# Designing a minibinder for a YlbF family regulator

The target is a YlbF family regulator from Actinomycetota, possibly a single domain of it.

Target sequence: MEDRFAEVIDRQLDLFEQQDRAFLRQLDEAERAYDEADREDAEEVYSRFQELVEHGTEALAEMRDSYASTLESDDADEYIAEFNQAVIDRMPRFGLEIEDA

Starting binder sequence: MSEEEEEREEEEELARKLKPRALKFIKKFLRIIRKAGKLGYDPEVVAEFLAQAEALEAAVEAAELIPDVYYDYIFAHKELLKRFYRFVRAANS

Structure prediction before any mutation:
């Protein structure tokens, strides 16, 4: 994978984790609840977990698209591909659900 | 009307609410598995997860309106999703 935007992307993902620590703790707690849920509870717990995952993918997509809008179109396409792959590598539950640009 | 008939109607109503939720979960999982295939994860493993998720979808669509059946399928989906992400994390490490 190309590393052209790696430093910017690493800072972006570090910032996401720093600014959203309370959110990420809620997500971890919801994931544990889902992992431990009995069959009767799984539906509600999974719905909660998925709402948090969707919130995270929306925040990451907004961060990605905001930075991409400052780039010329060829650079933007390259950055988006590198960003999406970095999210897959670091945070696969967001990376496989994030919308492609 | 009998007590048994009231319980059956209440259970059927609950099952009618659970069915579309179970399908929503499984359809989302199918999209995630297909995306993993496009991203180049091991195609044999991806195909195995896809087949299992498709079997769950078909089972839910054909299921009787009994709440315990949908609880069982939602739980099966939970366990399959856990194995899928374990596979993804191992492939990424």
């Amino acid at each position: 994978m190309e590393d052209r935007f790696a430093e910017v992307i690493d800072r972006q993902l570090d910032l996401f984790e720093q600014q959203d620590r309370a959110f990420l703790r809620q997500l971890d707690e919801a994931e544990r609840a889902y992992d431990e849920a009995d069959r009767e509870d799984a539906e509600e717990v999974y719905s909660r977990f998925q709402e948090l995952v969707e919130h995270g993918t929306e925040a990451l997509a907004e961060m990605r698209d905001s930075y991409a809008s400052t780039l010329e179109s060829d650079d933007a396409d390259e950055y988006i591909a590198e960003f999406n792959q970095a999210v897959i590598d670091r945070m696969p539950r967001f990376g496989l659900e994030i919308e492609d640009a | 009307m009998s007590e048994e008939e009231e319980e059956r109607e209440e259970e059927e109503e609950l099952a009618r609410k659970l069915k579309p939720r179970a399908l929503k979960f499984i359809k989302k999982f199918l999209r995630i598995i297909r995306k993993a295939g496009k991203l180049g994860y091991d195609p044999e493993v991806v195909a195995e997860f896809l087949a299992q998720a498709e079997a769950l979808e078909a089972a839910v669509e054909a299921a009787e309106l009994i709440p315990d059946v949908y609880y069982d399928y939602i739980f099966a989906h939970k366990e399959l999703l856990k194995r899928f992400y374990r596979f993804v994390r191992a492939a990424n490490s």

Nothing here is measured: both the structures and the outcomes are computed predictions.

## 1. Phe84→Tyr

Does Phe84→Tyr push the binder's affinity up or down?

Result: Far down, by prediction, so the starting design remains the reference, the best design so far. Binder Phe84, in helix 3, rests against target Leu96. With tyrosine, the binder cannot be placed reliably. The added hydroxyl may be costly to bury beside a nonpolar side chain.

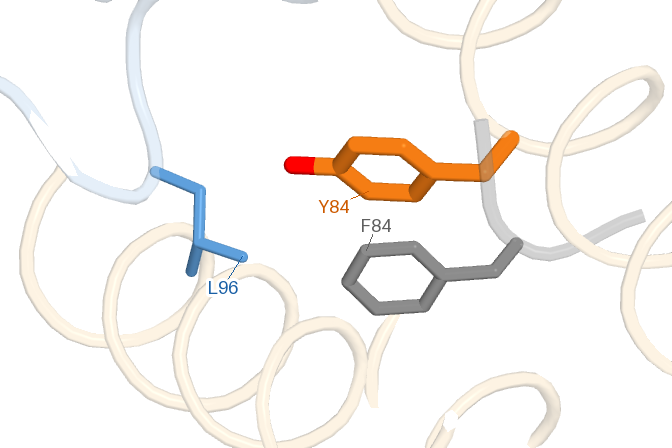
Phe84→Tyr near target Leu96, with the old side chain gray, the new one orange and the target blue. Dashes in these pictures mark polar contacts in a single prediction; some don't hold up in repeat predictions, and the text doesn't count them.

## 2. Phe25→His and Phe75→Asp

Does the binder bind better with Phe25→His and Phe75→Asp?

Result: Yes, predicted binding is far better, and both replacements enter the reference. In helix 1, binder His25 keeps phenylalanine's contacts with target Glu43 and Tyr46 and adds hydrogen bonds to Glu43 and Ser47. In helix 3, binder position 75 trades packing against target Asp38 and Arg39 for a salt bridge with Arg39. Polar partners plausibly suit this charged surface, though neither replacement can be credited alone.

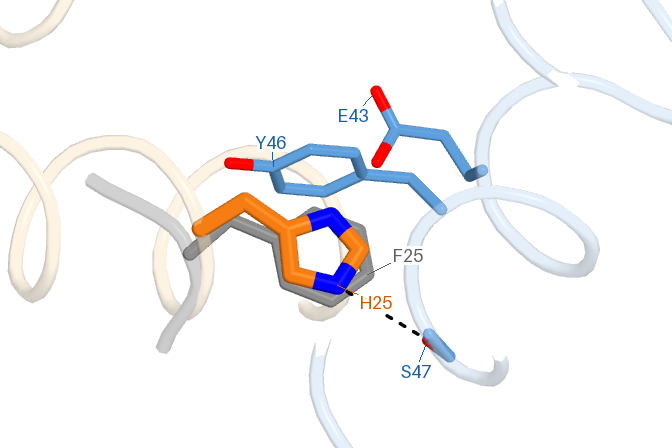
Phe25→His with target Glu43, Tyr46 and Ser47.

## 3. Tyr85→Trp and Arg89→Tyr

What do Tyr85→Trp and Arg89→Tyr do to affinity?

Result: They raise predicted affinity, and both are carried forward. Binder Trp85 keeps tyrosine's contacts with target Pro92 and Arg93 and also reaches Leu96. Binder Arg89 puts a positive charge near target Arg93, whereas Tyr89 lies against that residue and Pro92. The gain could reflect broader packing, relief of repulsion, or both.

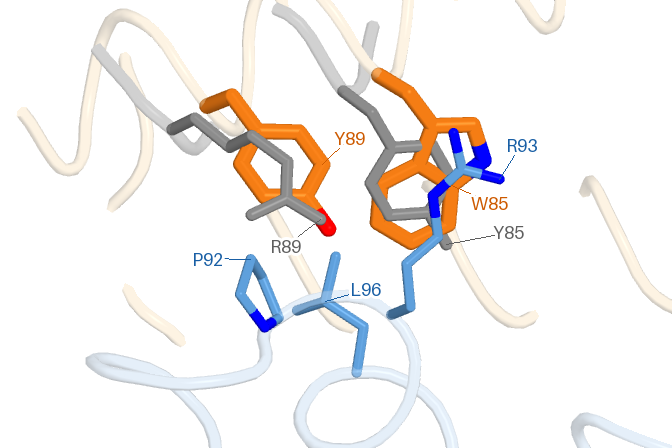
Tyr85→Trp and Arg89→Tyr with target Pro92, Arg93 and Leu96.

## 4. Tyr71→Lys and Leu81→Met

Do Tyr71→Lys and Leu81→Met give better affinity than the reference has?

Result: No, computed affinity is far poorer, and both are dropped. Binder position 71 still meets target Arg39 and Glu40, and position 81 still meets target Tyr34 and Tyr46, although binder His77 loses touch with Tyr46. Such similar contacts do not explain so large a fall.

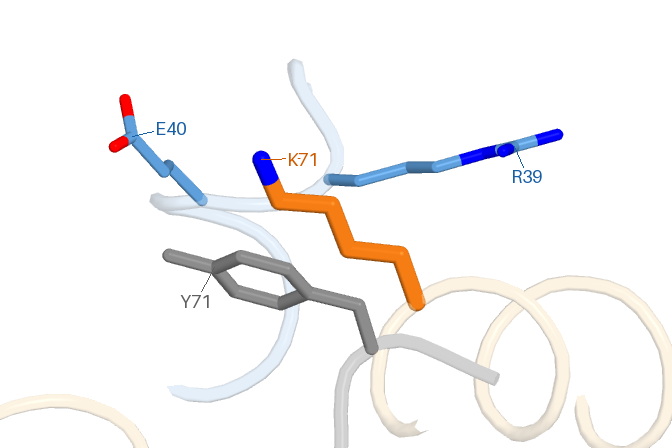
Tyr71→Lys with target Arg39 and Glu40.

## 5. Ala36→Ile and Val88→Ser

Would one expect the candidate with Ala36→Ile and Val88→Ser to bind less well than the reference?

Result: Yes, much weaker binding is expected, and neither is kept. Binder Ile36 makes fuller contact with target Leu96 than alanine does. However, binder Val88 nestles against target Pro92 and Leu96, while Ser88 only grazes Pro92. Losing that nonpolar cover may be the cause, but the effect of isoleucine cannot be separated from it.

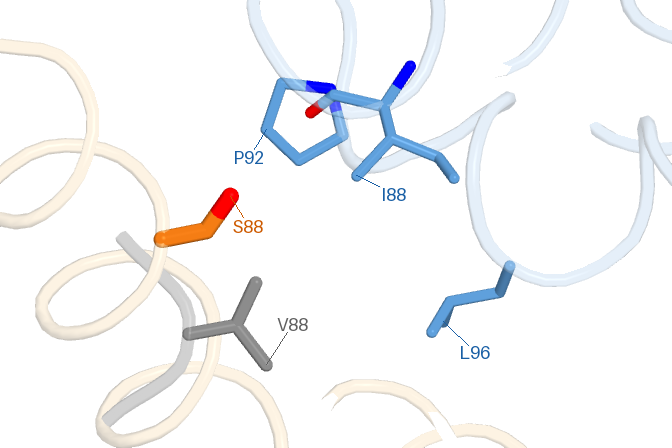
Val88→Ser with target Ile88, Pro92 and Leu96.

## 6. His25→Gln and Lys78→Gln

What happens to the interaction with His25→Gln and Lys78→Gln?

Result: The modelled interaction loosens greatly, so the reference stands. Binder Gln25 still hydrogen-bonds to target Ser47 and touches Tyr46. Binder Lys78 donates hydrogen bonds to the target backbone at Tyr34, Asp35 and Ala37, of which Gln78 keeps only the bond to Tyr34. A charged amine probably suits these clustered carbonyls better, though either replacement may contribute.

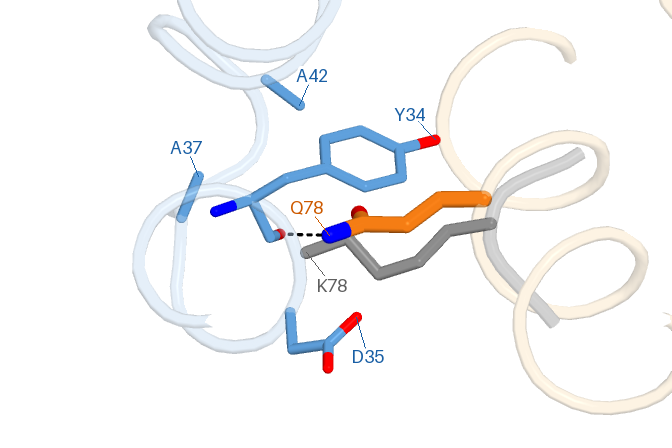
Lys78→Gln with target Tyr34, Asp35, Ala37 and Ala42.

## 7. Ile32→Met

Does Ile32→Met move affinity up or down?

Result: Neither, by prediction, and isoleucine stays. Binder Ile32, in helix 1, lies against target Leu96 and Glu97, while methionine keeps only the Glu97 contact. Gains elsewhere, including a hydrogen bond from binder Lys35 to the backbone of target Gly95, may compensate.

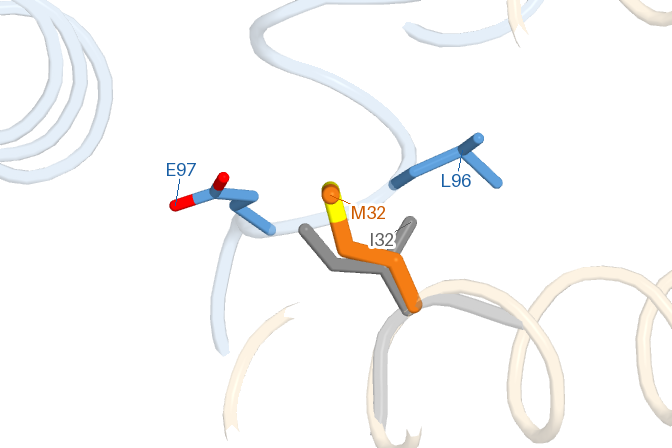
Ile32→Met with target Leu96 and Glu97.

## 8. Tyr71→Leu

Is the target bound better with Tyr71→Leu?

Result: No, predicted binding is about the same, and tyrosine is retained. Binder Leu71 preserves the packing against target Arg39 and Glu40 and adds a backbone hydrogen bond to Arg39, while some contacts elsewhere slip. An aromatic ring seems dispensable here.

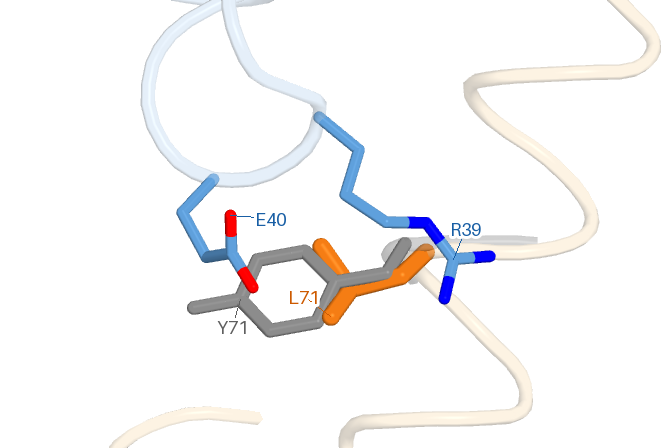
Tyr71→Leu with target Arg39 and Glu40.

## 9. Asp72→Tyr

What does Asp72→Tyr do to the binder's affinity?

Result: Nothing meaningful; computed affinity holds steady, and the reference is unchanged. Binder Asp72 forms a salt bridge with target Arg39, whereas tyrosine finds no lasting partner. The bridge may be expendable because binder Asp75 pairs with the same arginine.

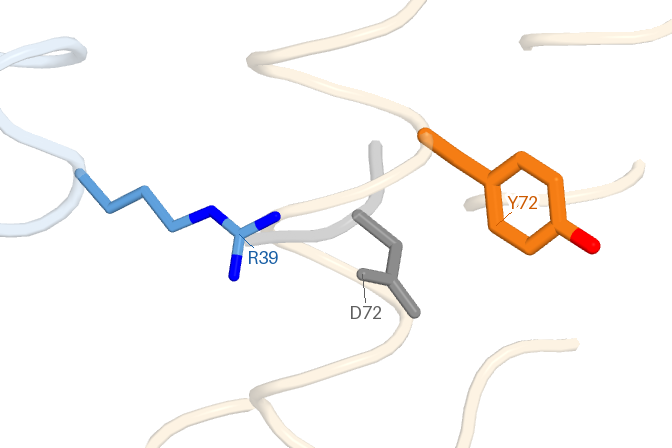
Asp72→Tyr with target Arg39.

## 10. Leu39→Asn

Does Leu39→Asn give this candidate better affinity than the reference?

Result: Yes, predicted affinity is better, and the replacement is kept. This binder loop residue touches target Ile88 both before and after. The new contacts arise elsewhere: binder Tyr41 meets target Ile88, and binder Ala36 meets target Leu96. Asparagine may let the loop settle closer to this nonpolar patch.

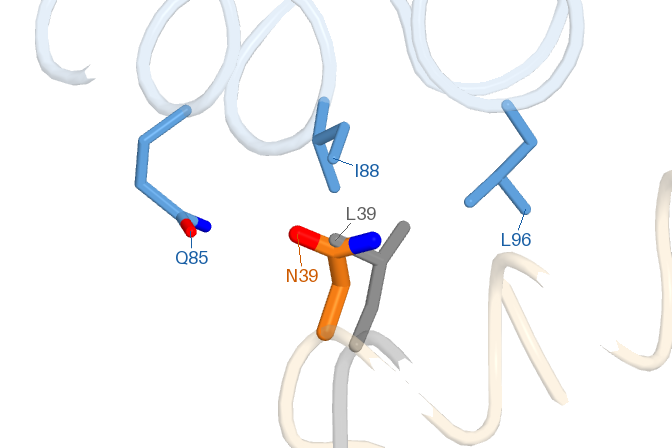
Leu39→Asn with target Gln85, Ile88 and Leu96.

## 11. Ile74→Leu

Would one anticipate weaker binding from the Ile74→Leu candidate?

Result: No, better binding is expected, and it becomes the reference. Either side chain at this helix 3 position rests on target Glu43. With leucine, binder Arg21 regains a salt bridge to target Glu43, and binder His77 again meets target Tyr46. The different branching may help the helices seat, and leucine generally favors helix more than isoleucine does.

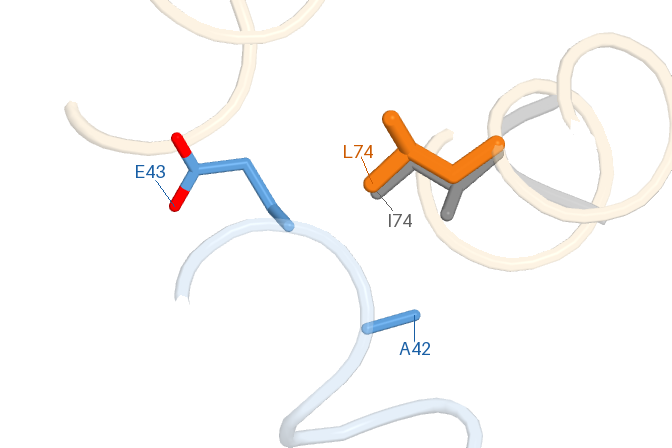
Ile74→Leu with target Ala42 and Glu43.

## 12. Tyr71→Phe

How does Tyr71→Phe affect the interaction?

Result: It loosens the modelled interaction and is not kept. Binder Phe71 lies against target Arg39 and Glu40 as tyrosine does, and adds a backbone hydrogen bond to Arg39. The contacts do not explain the loss. Nor does the missing hydroxyl alone, since leucine also lacks it and is tolerated in an earlier reference.

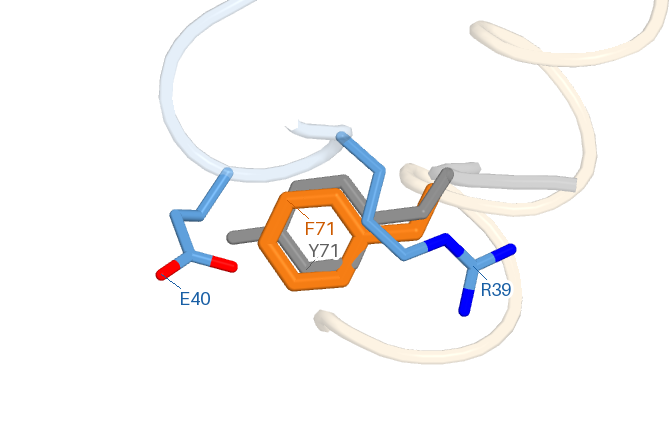
Tyr71→Phe with target Arg39 and Glu40.

## 13. Lys78→Phe

Would you say Lys78→Phe pushes affinity up or down?

Result: Down, by prediction, so lysine stays. Binder Phe78 touches target Tyr34, Ala42, Glu43 and Tyr46, but cannot make lysine's hydrogen bonds to the backbone of Tyr34 and Asp35. Binder His77 and Leu81 also lose contact with target Tyr46 and Tyr34, respectively. The ring's packing apparently fails to repay these losses.

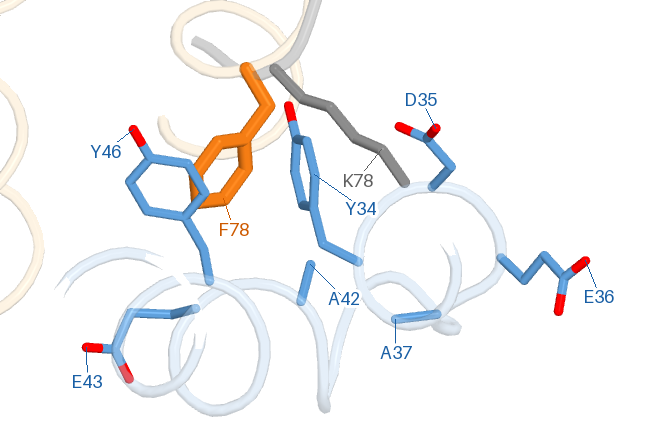
Lys78→Phe with target residues including Tyr34, Asp35, Ala42, Glu43 and Tyr46.

## 14. Lys28→Arg and Asp72→Arg

Does the binder bind better with Lys28→Arg and Asp72→Arg?

Result: No, computed binding is about the same, and neither is adopted. In helix 1, binder Arg28 keeps lysine's salt bridge to target Glu97 and its packing against Gln50, but loses the hydrogen bond to Gln50. Binder Arg72 gives up the bridge to target Arg39 and only brushes it, again suggesting that this bridge matters little.

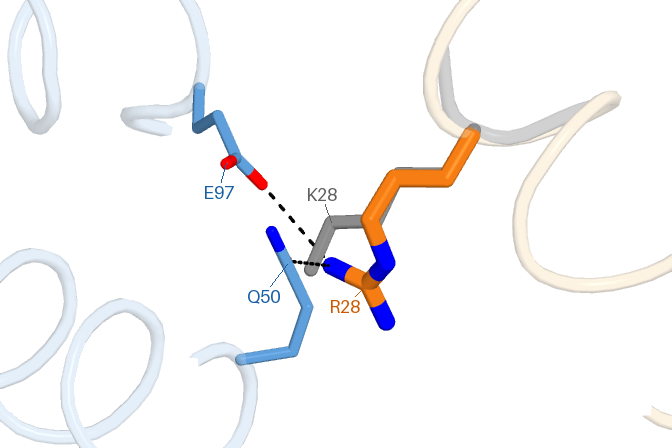
Lys28→Arg with target Gln50 and Glu97.

## 15. Tyr41→Phe and Phe84→Ala

What do Tyr41→Phe and Phe84→Ala do to affinity?

Result: They lower predicted affinity sharply and are discarded. In the reference, binder Tyr41 covers target Ile88 and binder Phe84 covers target Leu96. The candidate yields no trustworthy arrangement, so its contacts are unknown. Together with candidate 1, this suggests that position 84 is sensitive, although the loop replacement may share the blame.

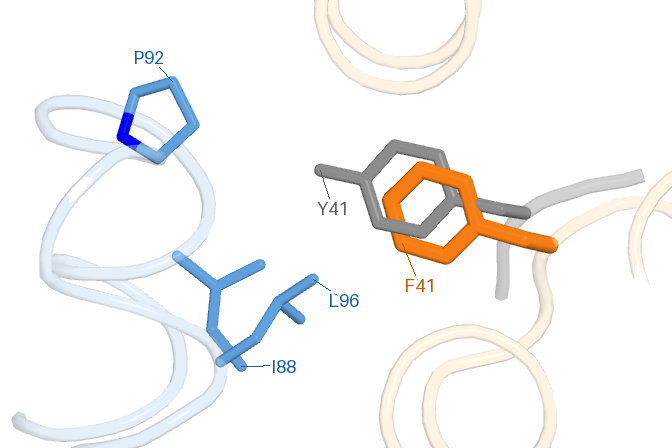
Tyr41→Phe with target Ile88, Pro92 and Leu96.

## 16. Lys28→Gln and Leu74→Val

Do Lys28→Gln and Leu74→Val give better affinity than the reference has?

Result: No, predicted affinity is poorer, and neither is kept. Binder Gln28 hydrogen-bonds to target Gln50 and Glu97 but lacks the charge for lysine's salt bridge. Binder Val74 touches target Arg39 as well as Glu43, yet the contacts that binder Arg21 and His77 gain in candidate 11 disappear. The lost charge or valine's isoleucine-like branching could be responsible.

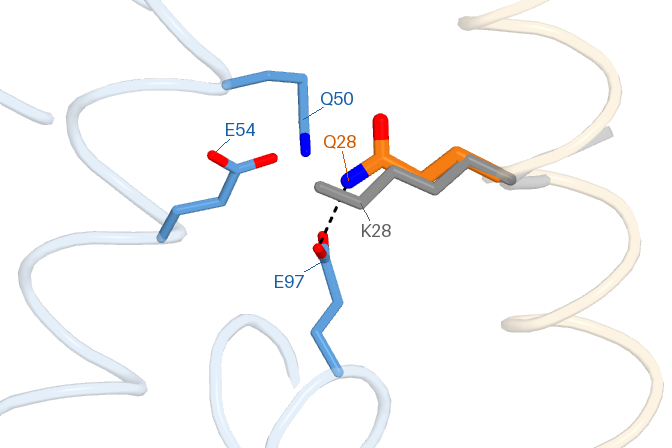
Lys28→Gln with target Gln50, Glu54 and Glu97.

## Which design comes out best?

Candidate 11 does, with predicted binding far better than the starting design's and a confidently modelled interface. It carries Phe25→His, Leu39→Asn, Ile74→Leu, Phe75→Asp, Tyr85→Trp and Arg89→Tyr.

Final binder sequence: MSEEEEEREEEEELARKLKPRALKHIKKFLRIIRKAGKNGYDPEVVAEFLAQAEALEAAVEAAELIPDVYYDYLDAHKELLKRFWRFVYAANS

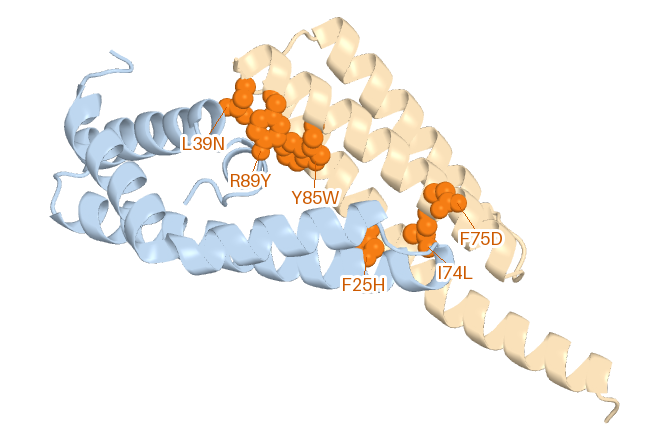
The whole final complex, with the target pale blue, the binder pale orange and side chains that differ from the start as orange spheres.

## What does this target want from a binder?

Over target Ile88, Pro92 and Leu96, the predictions favor nonpolar cover from binder Phe84, Val88 and the jointly introduced Trp85 and Tyr89, with Asn39 and Tyr41 in the nearby loop.

Around target Arg39, Glu43 and Ser47, they favor polar partners, binder His25 and Asp75 taken together, alongside leucine at position 74. They also favor binder Lys78 against the target backbone at Tyr34 and Asp35, and possibly a positive charge at binder position 28 facing target Glu97.

Binder positions 32 and 72 tolerate the replacements tried, while position 71 responds unevenly. The predictions argue against tyrosine at binder position 84 and phenylalanine at 78. More tentatively, since the evidence comes from paired replacements, they discourage shrinking the binder's nonpolar side chains at 84 or 88, or placing a positive charge beside target Arg93.